The target is flavodoxin from unclassified Candidatus Gastranaerophilales.

Target sequence: MSDKKILIAYYSHSGNTKAAAEKIKSLTGGDLLELKPVNDYPQDYNTVVNQAKLEKQNDVRPELVNVGNTAEYDVVFIGTPVWWYTMASPVKTFLSANNFEGKIVAPFCTHGGGGASSTYTDIKNLAQGAEVKEGYTSYENSANIEEIGKWINSLNL

Starting minibinder sequence: EEEISDEELERDMEIVEREVERLKKENPEVAKKIEDDLKMFEEILSGKFTSRKEIIKVISRLQRILAFKQ

Here is the predicted structure of the unmutated complex.
Amino acid sequence: MSDKKILIAYYSHSGNTKAAAEKIKSLTGGDLLELKPVNDYPQDYNTVVNQAKLEKQNDVRPELVNVGNTAEYDVVFIGTPVWWYTMASPVKTFLSANNFEGKIVAPFCTHGGGGASSTYTDIKNLAQGAEVKEGYTSYENSANIEEIGKWINSLNL
Amino acid sequence: EEEISDEELERDMEIVEREVERLKKENPEVAKKIEDDLKMFEEILSGKFTSRKEIIKVISRLQRILAFKQ
Repeated sequence: MSDKKILIAYYSHSGNTKAAAEKIKSLTGGDLLELKPVNDYPQDYNTVVNQAKLEKQNDVRPELVNVGNTAEYDVVFIGTPVWWYTMASPVKTFLSANNFEGKIVAPFCTHGGGGASSTYTDIKNLAQGAEVKEGYTSYENSANIEEIGKWINSLNL
Repeated sequence: EEEISDEELERDMEIVEREVERLKKENPEVAKKIEDDLKMFEEILSGKFTSRKEIIKVISRLQRILAFKQ
């Protein structure tokens, strides 16, 4: 019987990453943490695309309502949409605010066709001290419970 | 209403070219869905004359697929 405590931290703008996180919860029983910026992103697509680009260029780490606390967790799932070839800026805030030494990190992302690009490498670079596992990459809203289940089994948690 | 700079456009085109090559290898079904956009981008790279406005339009459409997911 697994005794590992699991956190599922994610940012989602349009709901695709949230849907993947909820499926991970249904399979693992982990605690969900939605990363919510104190200042919401604009609803207008072109506006959020441009804001995200500037945030990446300037390494912006927006303030979150709840940065969470990884101290009591053994496994941390980290979910993000792909924003300008990497993780969304709110995920950077979560990674910088928490300690990952000795933990298992299982990243996942949702993308519009370009795949994960640099997302998992960049997460690994910020999750210093963690054992970062293979990520689960899904196109738009295509994440499904069968694929996620196979992926989670492959992690040998 | 600020336009992107020539430097930014050139940088964006270089990144898109690299990511299109990766897309063709890793996600051929997506590449097939957007083959008209990819063909137009390849024509731009080969030096076919087209307006700066049309180049930006093609790049923006590809970026919405390759670079950014809402």

Nothing here is measured: every structure and every effect on binding is a computed prediction.

## Design 1: Arg22 and Lys69

If the binder has tyrosine in place of Arg22 and glutamate in place of Lys69, does binding remain the same?

Result: No, predicted binding increases greatly, and both edits are kept. The starting binder has no reliable placement on the target. Now Tyr22, on its first helix, rests against target His111, Gly114 and Gly115, where the glycines leave backbone exposed for a flat ring. Glu69, in its tail, hydrogen-bonds to target Asn16 and Thr110, with backbone links to Val82 and Trp83. Either edit could drive the gain.

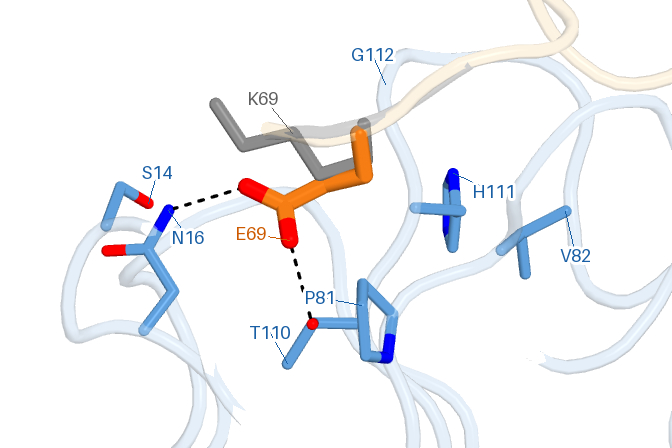
Glutamate (orange) in place of Lys69 (gray), with target residues including Asn16, Val82 and Thr110 in blue. In every panel, a dashed line is a polar contact in that particular model; only those that persist from model to model count as bonds in the text.

## Design 2: Ile15

What verdict would you give leucine in place of Ile15?

Result: Very favourable; predicted binding goes far up, and leucine stays. Both side chains lean from the first helix onto target Tyr85, so the contacts do not explain the gain. Leucine, unbranched at its beta carbon, may suit the helix better.

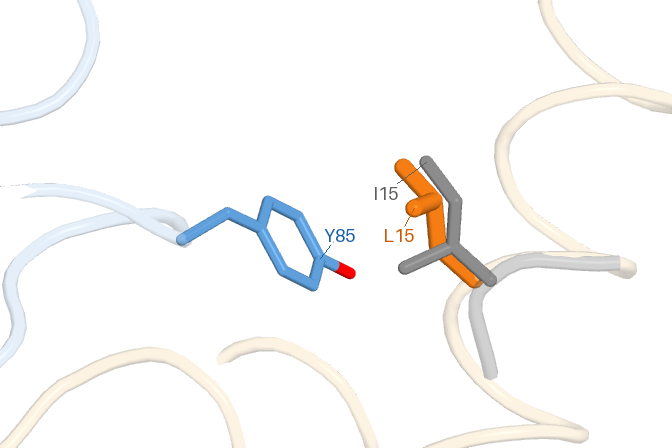
Leucine in place of Ile15, beside target Tyr85.

## Design 3: Leu23 and Glu69

Does binding rise with asparagine in place of both Leu23 and Glu69?

Result: No, it is predicted to fall steeply, and neither edit is kept. Leu23 sits against target Gly113, which Asn23 only grazes. Asn69 retains the backbone links and the bond to target Thr110, but loses Asn16, Pro81 and Gly112. The two costs cannot be separated.

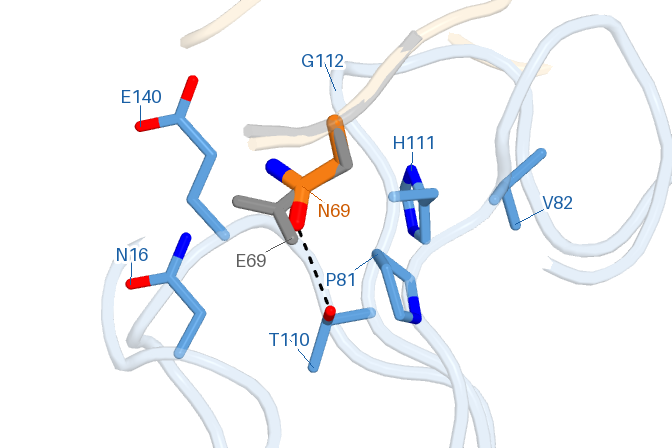
Asparagine in place of Glu69, near target Asn16, Thr110 and His111.

## Design 4: Val16 and Tyr22

Can you tell whether isoleucine in place of Val16, with methionine in place of Tyr22, damages the interface?

Result: Yes, modelled binding suffers badly, and both edits are dropped. The binder no longer settles convincingly anywhere. Val16 only brushes target Tyr85, whereas Tyr22 covers target His111, Gly114 and Gly115, making the lost ring the likelier cause.

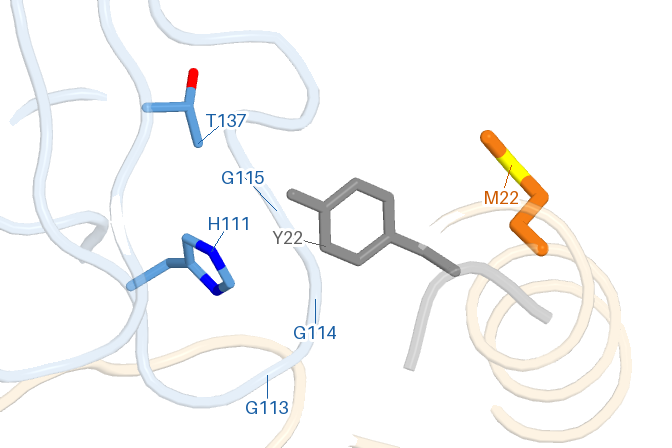
Methionine in place of Tyr22, with target His111, Gly114 and Gly115.

## Design 5: Asn27 and Gln70

If valine in place of Asn27 and proline in place of Gln70 are the only differences from the best design so far, is binding unchanged?

Result: No, it is expected to increase, and both edits carry forward. In the binder's loop, Val27 nestles against target Tyr139, which Asn27 hardly reaches. Pro70 keeps a backbone bond to target Ser14, though with less contact overall than glutamine. The nonpolar contact at 27 may help, as may a stiffer tail.

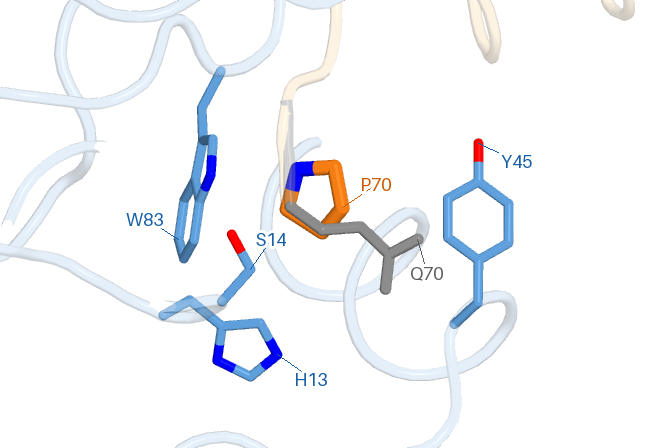
Proline in place of Gln70, near target Ser14 and Tyr45.

## Design 6: Leu23 and Ala67

How would you judge arginine in place of Leu23, with glycine in place of Ala67?

Result: Very unfavourable; predicted binding plunges, no dependable complex emerges, and both are discarded. Ala67, on the third helix, bonds backbone to backbone with target Trp84 and Tyr85. Glycine could loosen that segment, while arginine could crowd target Gly113, where Leu23 rests.

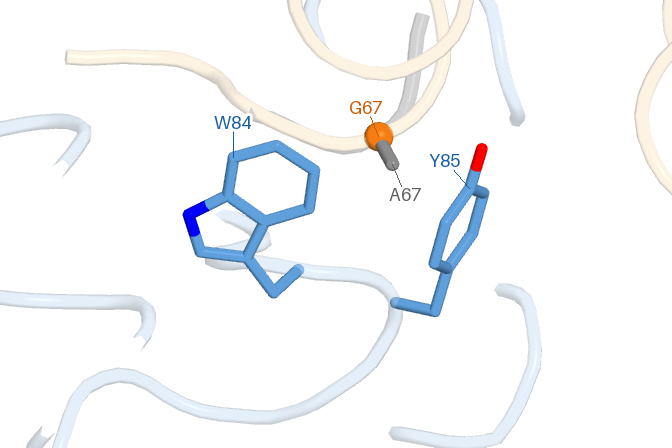
Glycine in place of Ala67, with target Trp84 and Tyr85.

## Design 7: Tyr22 and Phe68

Can you determine whether binding rises with asparagine in place of Tyr22 and valine in place of Phe68?

Result: No rise: computed binding falls sharply, the binder's placement becomes uncertain, and neither edit stays. One ring leaves the target's glycine-rich loop, and another leaves its hydrophobic pocket of Tyr45, Val48, Val49, Ala52 and Trp83. The smaller replacements probably cannot cover these surfaces.

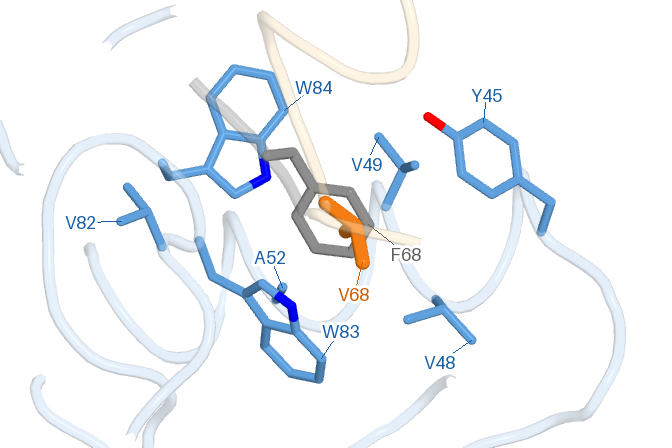
Valine in place of Phe68, with target Tyr45, Val49 and Trp83.

## Design 8: Leu15 and Gln63

Is the interface damaged by valine in place of Leu15 and phenylalanine in place of Gln63?

Result: Yes, binding is predicted to suffer severely, with no clear bound arrangement, so both are rejected. Each original residue meets target Tyr85: Leu15 by nonpolar contact, and Gln63 by a hydrogen bond that phenylalanine's side chain cannot make. Valine also brings beta branching back to position 15. Either may matter.

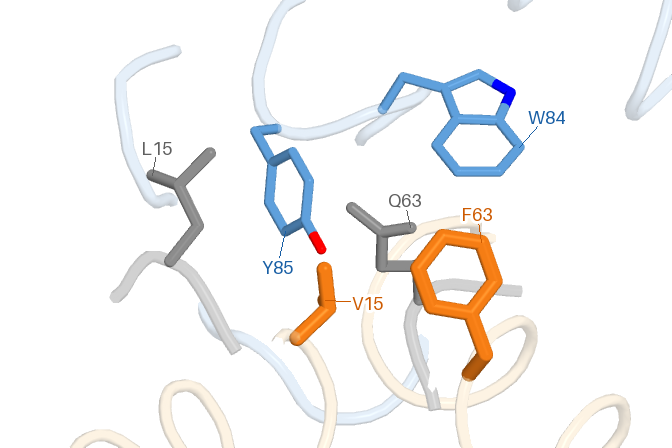
Phenylalanine in place of Gln63 and valine in place of Leu15, with target Trp84 and Tyr85.

## Design 9: Arg64 and Phe68

With leucine in place of Arg64 and tryptophan in place of Phe68, would binding stay the same?

Result: No, predicted binding decreases, and the edits are dropped. Leu64 still lies against target Val49 and Trp84, but the hydrogen bonds to Tyr45 and Asn50 are gone. Trp68 keeps the pocket contacts and adds target Trp84. The lost bonds may be responsible, though the larger ring could also fit less comfortably.

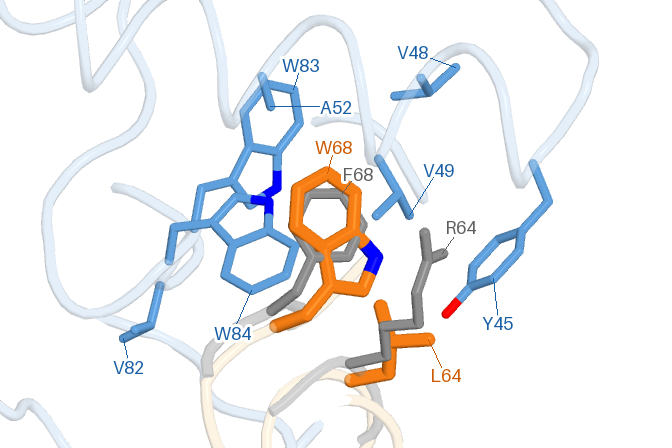
Tryptophan in place of Phe68 and leucine in place of Arg64, near target Tyr45, Val49 and Trp84.

## Design 10: Gln63 and Arg64

Does binding climb with arginine in place of Gln63 and aspartate in place of Arg64?

Result: No, it falls a long way in the model, which cannot place the binder reliably; neither edit is kept. Aspartate is probably too short to lie along target Val49 and Trp84 and reach Asn50 as Arg64 does. Arg63 may also upset the bond to target Tyr85.

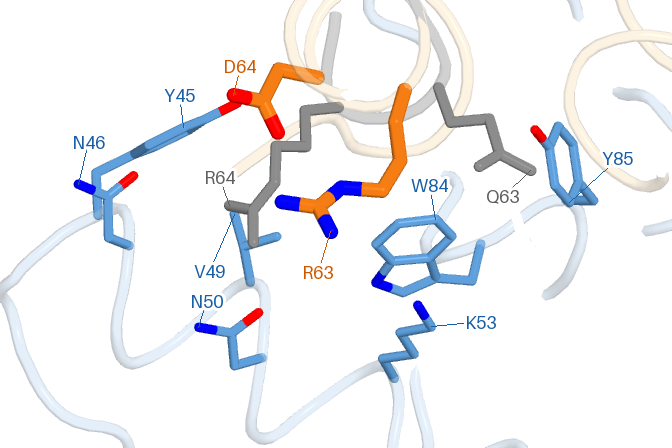
Aspartate in place of Arg64 and arginine in place of Gln63, with target Asn50, Trp84 and Tyr85.

## Design 11: Phe68 and Pro70

Would you say leucine in place of Phe68, with isoleucine in place of Pro70, harms the interface?

Result: Yes, binding is expected to suffer, and both are set aside. Leu68 touches target Val49, Trp83 and Trp84 but misses Tyr45, Val48 and Ala52. Ile70 picks up target Tyr45 and Val48, which apparently does not make up for a less completely filled pocket.

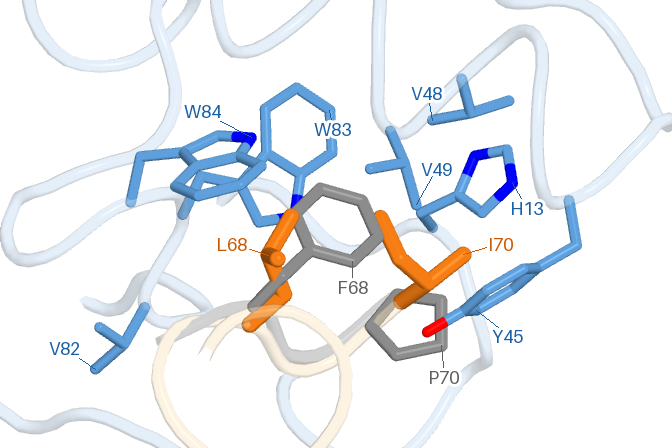
Leucine in place of Phe68 and isoleucine in place of Pro70, near target Tyr45, Val48 and Trp83.

## Design 12: Leu15 and Leu66

If the best design so far takes isoleucine in place of Leu15 and serine in place of Leu66, does binding hold level?

Result: No, predicted binding decreases greatly, and both leucines stay. Ser66 keeps the backbone bond to target Gly114 but loses contact with Gly113, and binder Arg64 lets go of target Val49, Asn50 and Trp84. Ile15 still meets target Tyr85, yet it reverses design 2 and could explain much of the loss.

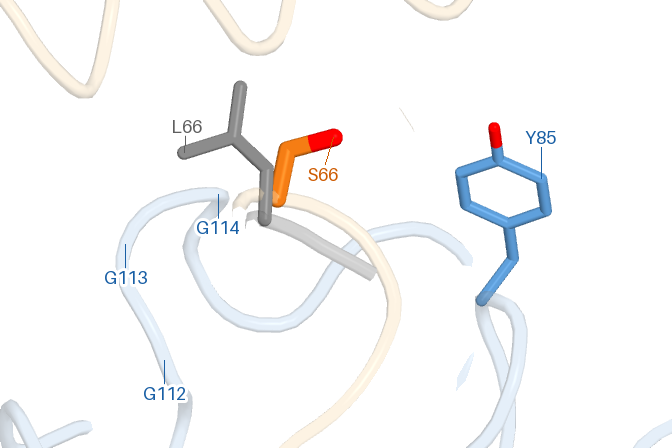
Serine in place of Leu66, near target Gly113 and Gly114.

## Design 13: Tyr22 and Pro70

What is your verdict on serine in place of Tyr22 and histidine in place of Pro70?

Result: Strongly unfavourable; computed binding goes far down, and neither is retained. Ser22 merely skims the glycine-rich loop that tyrosine covers, and binder Glu69 loses its bond to target Thr110. His70 keeps the link to target Ser14 and touches Tyr45, so suspicion falls mainly on position 22.

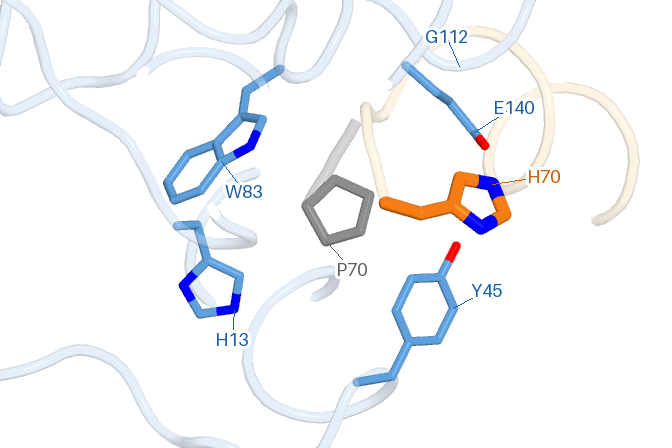
Histidine in place of Pro70, near target His13 and Tyr45.

## Design 14: Glu19 and Leu23

Will binding rise with alanine in place of both Glu19 and Leu23?

Result: Yes, it is predicted to rise, and this becomes the best design so far. Both first-helix positions actually lose contact: Ala19 leaves target Tyr85, and the alanines only graze the glycine-rich loop. Elsewhere, binder Glu29, Gln63 and Glu69 gain contacts with target Tyr139, Tyr85 and Ser14, respectively. Smaller side chains may let the whole binder seat better.

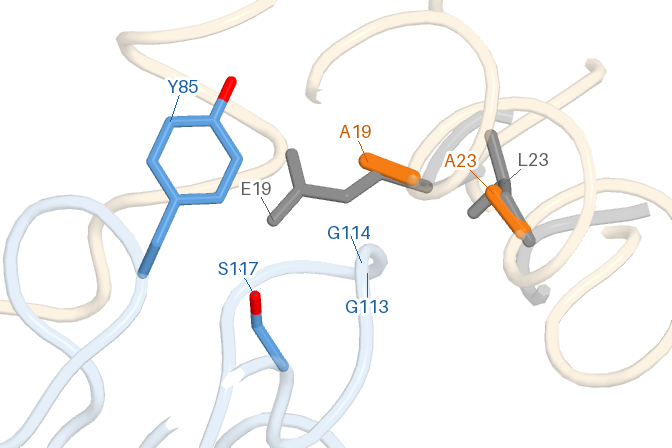
Alanine in place of Glu19 and Leu23, near target Tyr85, Gly113 and Gly114.

## Design 15: Tyr22

Can you tell whether histidine in place of Tyr22 damages the interface?

Result: No, predicted binding roughly holds, though tyrosine is retained. His22 gives up target His111 but still lies on Gly114 and Gly115, and binder Ala23 gains a backbone bond to target Gly113. This lone edit suggests that a flat ring matters more than tyrosine's hydroxyl.

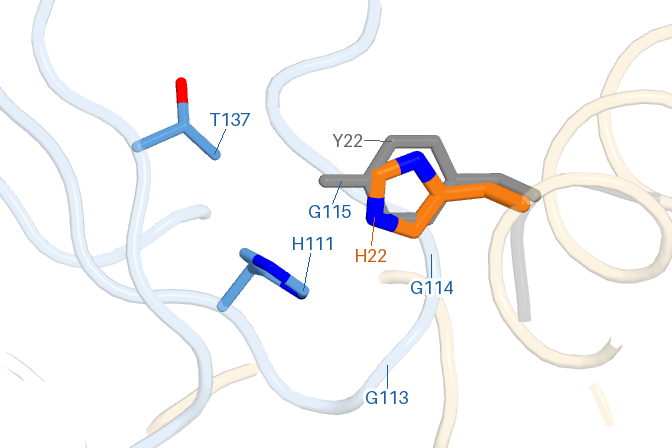
Histidine in place of Tyr22, near target His111, Gly114 and Gly115.

## Design 16: Ala19 and Tyr22

Would binding remain the same with tyrosine in place of Ala19 and alanine in place of Tyr22?

Result: No, modelled binding drops heavily, and both edits are discarded. Tyr19 reaches target Tyr85 and Gly114 and hydrogen-bonds to Ser117, while Ala22 makes no lasting contact. A ring one helical turn away seems no substitute for the ring at 22, and bulk at 19 may carry its own cost.

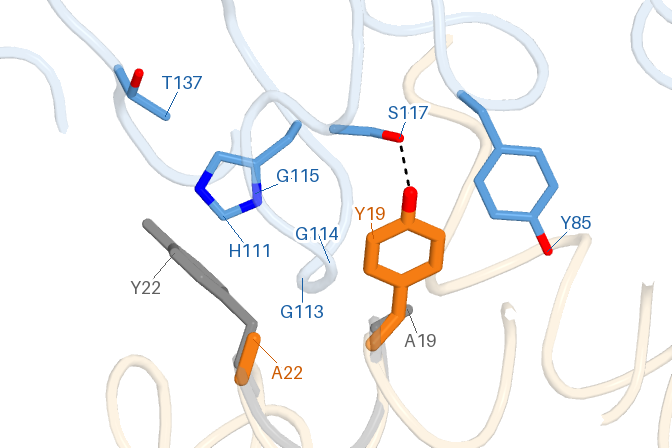
Tyrosine in place of Ala19 and alanine in place of Tyr22, near target Tyr85, Gly114 and Ser117.

## Design 17: Ala67 and Glu69

How would you rate methionine in place of Ala67, with serine in place of Glu69?

Result: Neutral; predicted binding is about flat, and neither is adopted. Ser69 loses the hydrogen bonds to target Ser14, Asn16 and Thr110, while Met67 adds contact with target Gly114. Both keep their backbone bonds to the target stretch from Val82 to Tyr85. Those may matter more than glutamate's side chain, or the edits may offset each other.

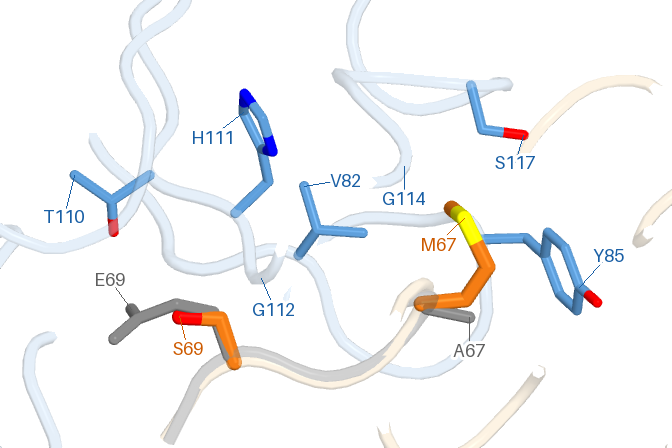
Serine in place of Glu69 and methionine in place of Ala67, near target Val82, Tyr85 and Gly114.

## Design 18: Val27 and Glu29

Does binding rise with glutamate in place of Val27 and lysine in place of Glu29?

Result: No, it is computed to stay about level, and the best design so far stands. Glu27 keeps target Tyr139 and adds His111 and Gly113, whereas Lys29, on the binder's second helix, loses hold of Tyr139. Gain and loss may cancel.

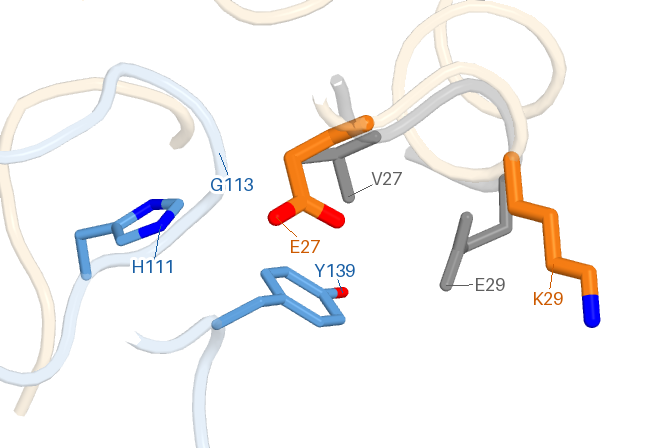
Glutamate in place of Val27 and lysine in place of Glu29, with target His111, Gly113 and Tyr139.

## Design 19: Ile65 and Phe68

Do alanine in place of Ile65 and valine in place of Phe68 hurt the interface?

Result: Yes, predicted binding suffers, and neither is kept. Position 65 scarcely meets the target either way. Val68 retains only target Val49 and Trp84, giving up Tyr45, Val48, Ala52 and Trp83, so an underfilled pocket is the likelier explanation.

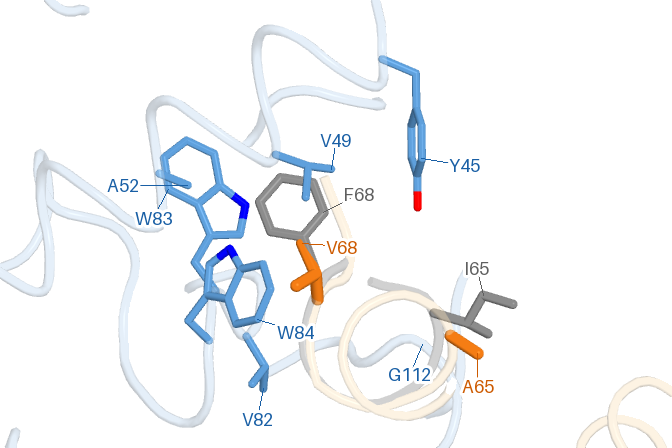
Valine in place of Phe68 and alanine in place of Ile65, near target Val49, Trp84 and Gly112.

## What the predictions favor

The overall best is design 14, predicted to bind far better than the start, with a confidently modelled interface. It carries Leu15, Ala19, Tyr22, Ala23, Val27, Glu69 and Pro70.

Final sequence: EEEISDEELERDMELVERAVEYAKKEVPEVAKKIEDDLKMFEEILSGKFTSRKEIIKVISRLQRILAFEP

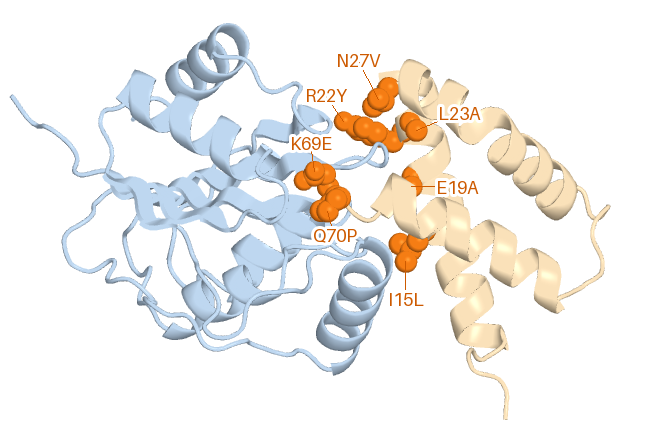
The final complex, with the target pale blue, the binder pale orange and side chains that differ from the start as orange spheres.

The predictions favor a binder whose residues 66 to 70 make backbone hydrogen bonds with the target's loops, with phenylalanine at 68 filling the hydrophobic pocket. Around these, binder Gln63 bonds to target Tyr85, and Arg64 supplies both length and polar groups for target Val49, Trp84, Asn46 and Asn50. Glutamate suits binder position 69, although serine is tolerated alongside Met67.

On the binder's first helix, they favor leucine at 15 against target Tyr85, a flat tyrosine or histidine ring at 22 over the glycine-rich loop, and the alanine pair at 19 and 23. Binder positions 27 and 29, near target Tyr139, appear more forgiving.

They disfavor beta branching at 15, losing the ring at 22, resizing the side chain at 68, and removing the hydrogen bonds at 63 and 64. Glycine at 67, serine at 66 and asparagine or arginine at 23 are also suspect. Most of these cautions rest on paired edits; the preference for leucine over isoleucine at 15 is shown on its own.